# Nanobody variants against the antitoxin MqsA

Target, *Escherichia coli* MqsA: MKCPVCHQGEMVSGIKDIPYTFRGRKTVLKGIHGLYCVHCEESIMNKEESDAFMAQVKAFRASVNAETVAPEFIVKVRKKLSLTQKEASEIFGGGVNAFSRYEKGNAQPHPSTIKLLRVLDKHPELLNEIR

Starting nanobody: EVQLVESGGGVVQPGGSLRLSCAASGFTIGNQDMYWYRQAAGIERELIASIEIEGSTYYVDSVKGRFTISRDNSENTMYLQMNSLRAEDTGLYYCASLPMLPYGNLIKVTIYWGQGTLVTVSS

In the starting complex, the binder's CDR3 paired backbone to backbone with the target strand at Ser43 and Met45 and covered the neighboring helix residues Phe53 and Met54. On the basic side of the site, binder Asp33 and Glu52 formed salt bridges with target Arg61 and Arg23, respectively.

All structures and binding changes here were computed by a predictive model, not measured. Numbering is sequential along each chain and follows no antibody scheme. Each mutant was built on and compared with the running best, initially the starting nanobody.

## E52Q + Y58Q + V109S + Y112N

The calculation strongly disfavored E52Q + Y58Q + V109S + Y112N and gave no reliable pose. The mutations removed the charge paired with target Arg23, the ring against Arg23 and Gly24, the valine against Met45 and Phe53, and the tyrosine hydrogen-bonded to Glu42. Any of these losses could have contributed.

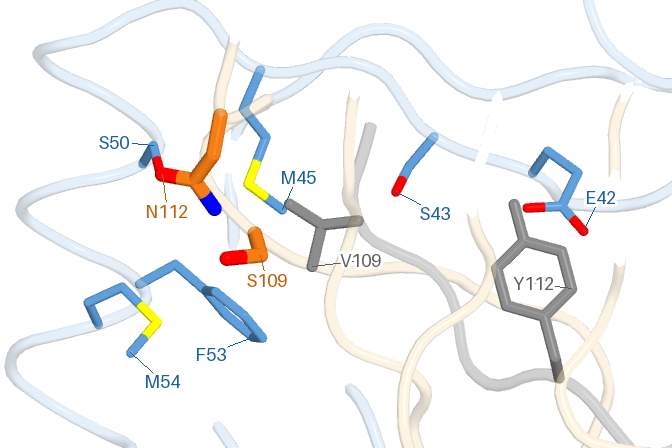
V109S + Y112N near target Glu42, Met45 and Phe53, with old side chains gray, new ones orange and target residues blue. Dashes in these pictures mark polar contacts in a single prediction; the text follows the consensus of the predictions, so the two can differ.

## I53T

I53T made no appreciable difference and was not kept. Neither side chain at this CDR2 position touched the target consistently. Contacts shifted elsewhere, including a new salt bridge from binder Glu44 to target Lys26, without net benefit.

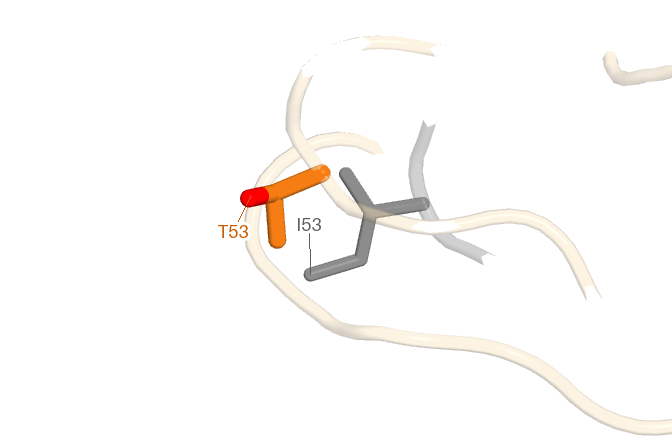
I53T, with no target residue close enough to draw.

## E52D + S56G + I107L + K108R

E52D + S56G + I107L + K108R was favored and became the running best. Binder Arg108 formed a salt bridge with target Glu42, which lysine had only grazed. The shorter Asp52 kept its bridge to target Arg23 and also rested against it, while binder positions 56 and 107 retained their contacts. Binder Asp33, Tyr35 and Glu54 gained contacts with target Tyr20, Thr21 and Arg23, respectively. Better charge pairing was a plausible cause, though no mutation was isolated.

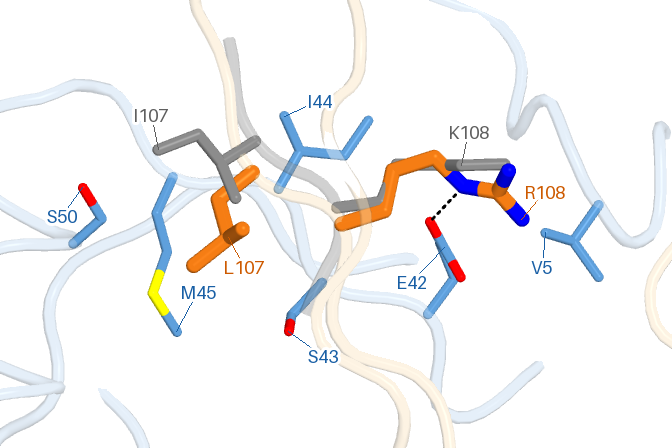
I107L + K108R beside target Glu42, Met45 and Ser50.

## M100Y + L106R + L107I

The calculation was indifferent to M100Y + L106R + L107I, so the running best stood. Binder Tyr100 covered target Phe53 and Met54 as methionine had, and Arg106 kept target Ile44 and Met45 but lost Asn46. Binder Ile107 preserved the hydrogen bond to target Met45, which uses only backbone atoms.

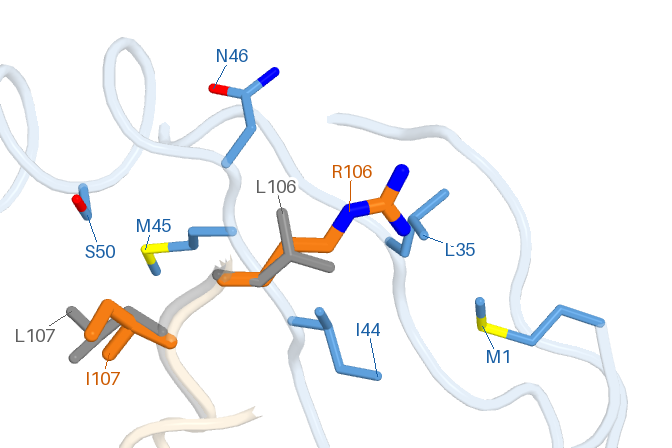
L106R + L107I near target Ile44, Met45, Asn46 and Ser50.

## G56S

G56S left the prediction about level and was set aside. The restored serine hydrogen-bonded to target Arg23, which glycine had scarcely reached. That arginine already had two acidic binder partners, so another polar contact may have added little.

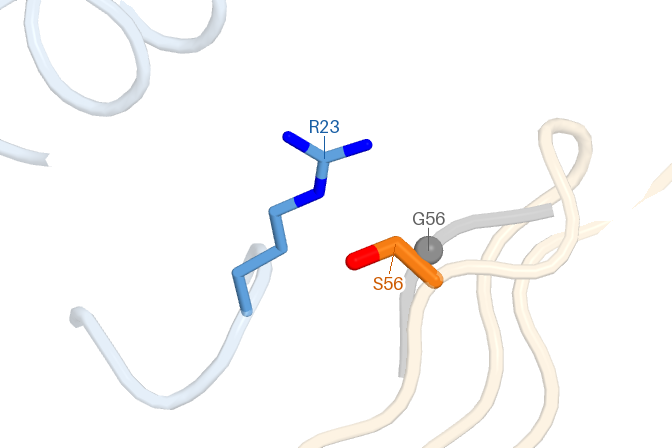
G56S beside target Arg23.

## S50W + L98M

S50W + L98M was heavily disfavored, and the binder could not be placed with confidence. Binder Ser50 and Leu98 had only brushed target Arg23 and Tyr20, respectively. A bulky tryptophan may have crowded the contacts around Arg23, but an effect of the methionine could not be excluded.

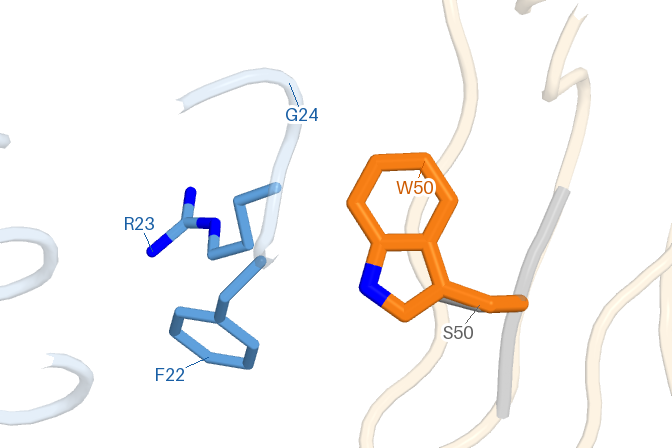
S50W near target Phe22, Arg23 and Gly24, with the old binder laid onto the new pose.

## E54K + M100I + Y112F

The calculation sharply disfavored E54K + M100I + Y112F, leaving the pose uncertain. Binder Glu54 had formed a salt bridge with target Arg23, so lysine could have turned attraction into repulsion. Branched isoleucine might also have fitted target Phe53 and Met54 less well than the flexible Met100. Binder Tyr112 had made only slight contact with target Val5.

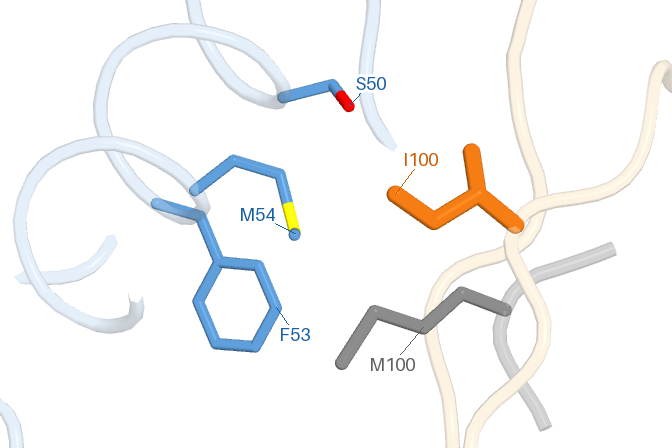
M100I near target Ser50, Phe53 and Met54.

## I111R

I111R was favored by the calculation and carried forward. Binder Ile111 had no consistent partner, whereas arginine hydrogen-bonded to the backbone of target Pro19. The gain belonged to this single mutation, probably because a long side chain tipped with hydrogen-bond donors could reach a carbonyl that isoleucine could not use.

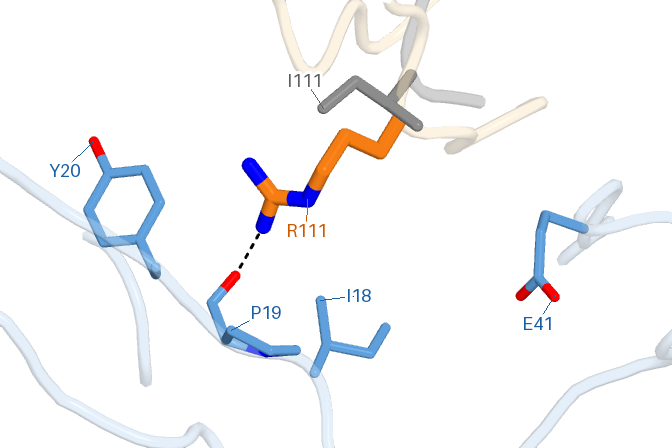
I111R near target Ile18, Pro19, Tyr20 and Glu41.

## Q32Y + M100Y + T110G

The calculation favored Q32Y + M100Y + T110G, making it the running best. Binder Tyr32 had no steady partner, Tyr100 stayed on target Phe53 and Met54, and Gly110 gave up threonine's hydrogen bond to target Glu42. These local contacts did not explain the gain. Elsewhere, binder Glu54 gained target Phe22 and a salt bridge to Arg61, while target Tyr20 traded a hydrogen bond with binder Asp33 for closer contact with Leu98. The interface may have settled differently.

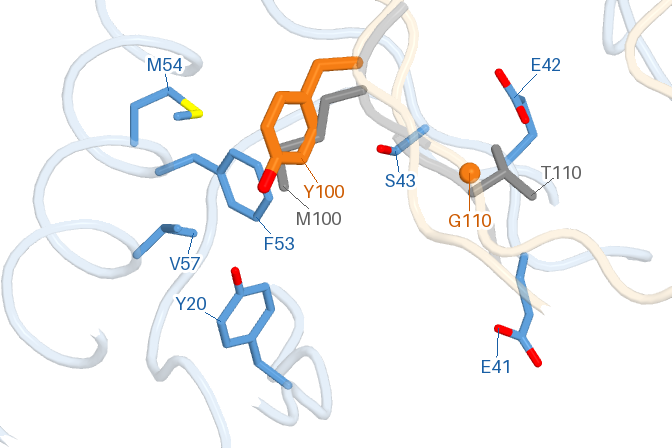
M100Y + T110G near target Glu41, Glu42, Phe53 and Met54.

## Y100F + L106G

Y100F + L106G was slightly favored and was kept. Without the hydroxyl, binder Phe100 contacted target Val57 as well as Phe53 and Met54, a fitting match for this nonpolar patch. Binder Gly106 surrendered leucine's close contacts with target Ile44, Met45 and Asn46, while neighboring Leu107 gained target Met54. The small benefit could not be assigned to either mutation.

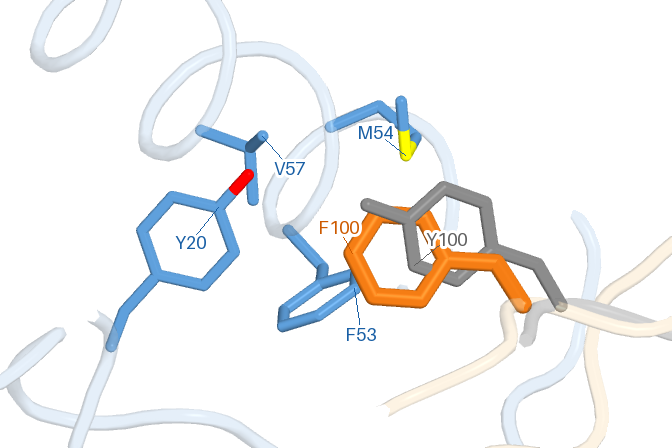
Y100F among target Tyr20, Phe53, Met54 and Val57.

## E54D + F100Y

E54D + F100Y was neither favored nor disfavored, and was not adopted. The shorter binder Asp54 lost the salt bridge to target Arg61 and a hydrogen bond to Asn65, and Tyr100 lost target Val57. Binder Lys64 meanwhile met target Gly105 and Asn106. The lost contacts were apparently either dispensable or offset.

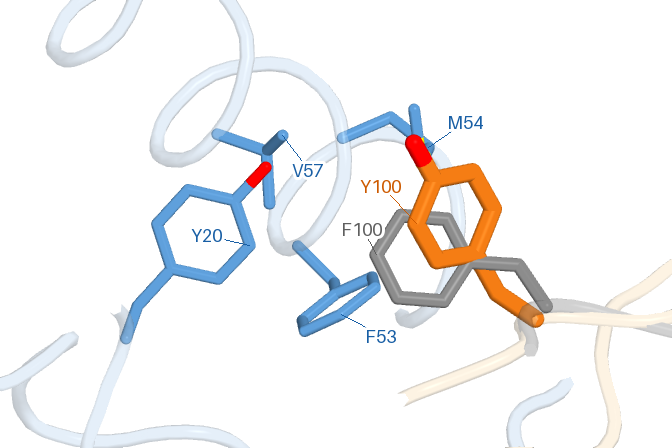
F100Y facing target Tyr20, Phe53, Met54 and Val57.

## E54Y + F100M

With E54Y + F100M the result hardly moved, and the running best remained. Binder Tyr54 exchanged glutamate's polar bonds for contact with target Phe22. Binder Met100 covered target Tyr20, Phe53, Met54 and Val57, suggesting that a flexible nonpolar chain could stand in for a ring.

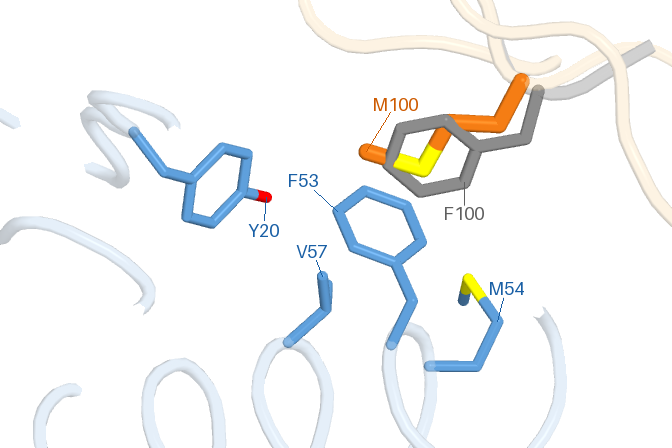
F100M among target Tyr20, Phe53, Met54 and Val57.

## G56S + F100Y + G106L + L107M

G56S + F100Y + G106L + L107M came out about even and was not retained. Binder Leu106 recovered target Ile44, Met45 and Asn46, while Tyr100 lost target Val57. Binder Met107 kept its backbone bond and swapped target Met54 for Phe53, and Ser56 only skimmed target Arg23. These exchanges may have balanced out.

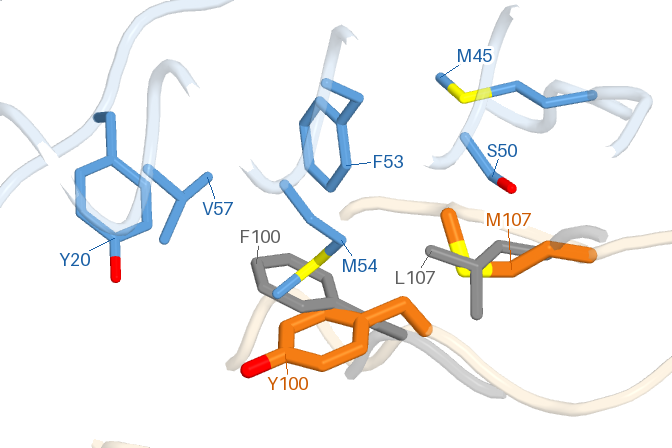
L107M + F100Y near target Met45, Phe53, Met54 and Val57.

## I53T + F100L + G106L + R111D

I53T + F100L + G106L + R111D was strongly disfavored and yielded no dependable pose. Binder Thr53 and Leu106 had been tolerated before, which pointed toward the other two mutations. The Asp111 side chain could not donate arginine's hydrogen bond to target Pro19 and might have repelled target Glu41. Binder Leu100 may also have covered the helix less well.

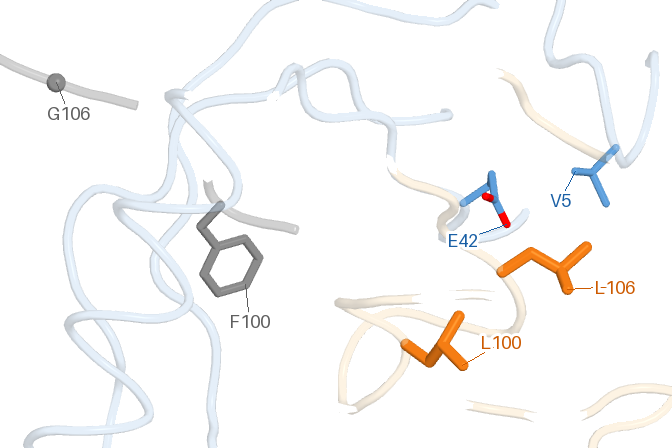
G106L + F100L with target Val5 and Glu42, the old binder laid onto the new pose.

## G56D + Y103I + L107M + R111I

The calculation disfavored G56D + Y103I + L107M + R111I by a wide margin. Binder Asp56 gained a salt bridge with target Arg23, and Met107 spread across target Met45, Ser50, Phe53 and Met54. However, binder Ile103 lost most of tyrosine's contact with target Met1 and Ile44, and Ile111 lay against target Glu41 without the bond to Pro19. Those losses plausibly outweighed the added contacts.

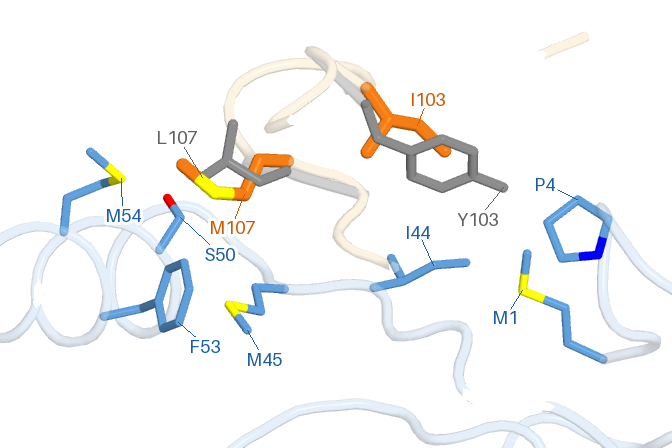
L107M + Y103I near target Met1, Ile44, Met45 and Phe53.

## The final design

The overall best carried Q32Y + E52D + S56G + M100F + L106G + I107L + K108R + T110G + I111R. The calculation strongly favored it over the start and modelled its interface with confidence.

Final sequence: EVQLVESGGGVVQPGGSLRLSCAASGFTIGNYDMYWYRQAAGIERELIASIDIEGGTYYVDSVKGRFTISRDNSENTMYLQMNSLRAEDTGLYYCASLPFLPYGNGLRVGRYWGQGTLVTVSS

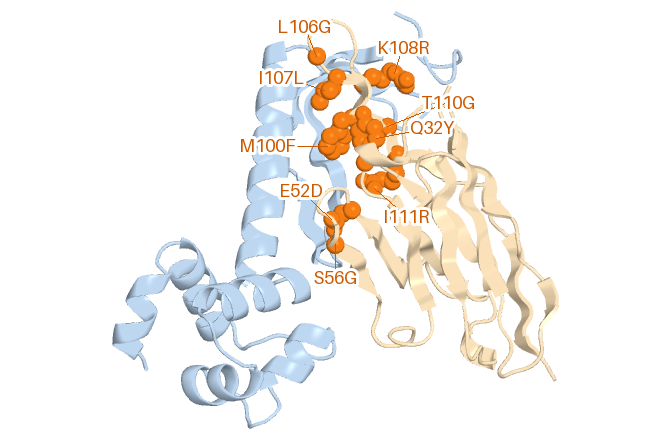
The final complex, with the target pale blue, the binder pale orange and side chains that differ from the start as orange spheres.

## What MqsA wants from a binder

The predictions favored a CDR3 whose backbone at positions 107 and 109 paired with target Met45 and Ser43, with nonpolar side chains covering the adjacent helix. Binder Val109 was present in every running best, and position 107 accepted leucine, isoleucine or methionine. Position 100 accepted phenylalanine, methionine or tyrosine against target Phe53 and Met54. Binder Arg111, reaching the target Pro19 backbone, gave the only gain traced to a single mutation.

Around this core, the predictions favored complementary charges: binder Asp33 and Asp52 facing target Arg61 and Arg23, and binder Arg108 facing target Glu42. Binder positions 54 and 106 tolerated several different side chains.

The calculations argued against a positive charge at binder position 54, bulk at 50, branched aliphatic residues at 100, a polar residue at 109, and loss of Arg111, the acid at 52, or the tyrosines at 58, 103 and 112. Each of these cautions is tentative, because all came from combined mutations. An extra hydrogen bond or salt bridge did not reliably improve predicted binding.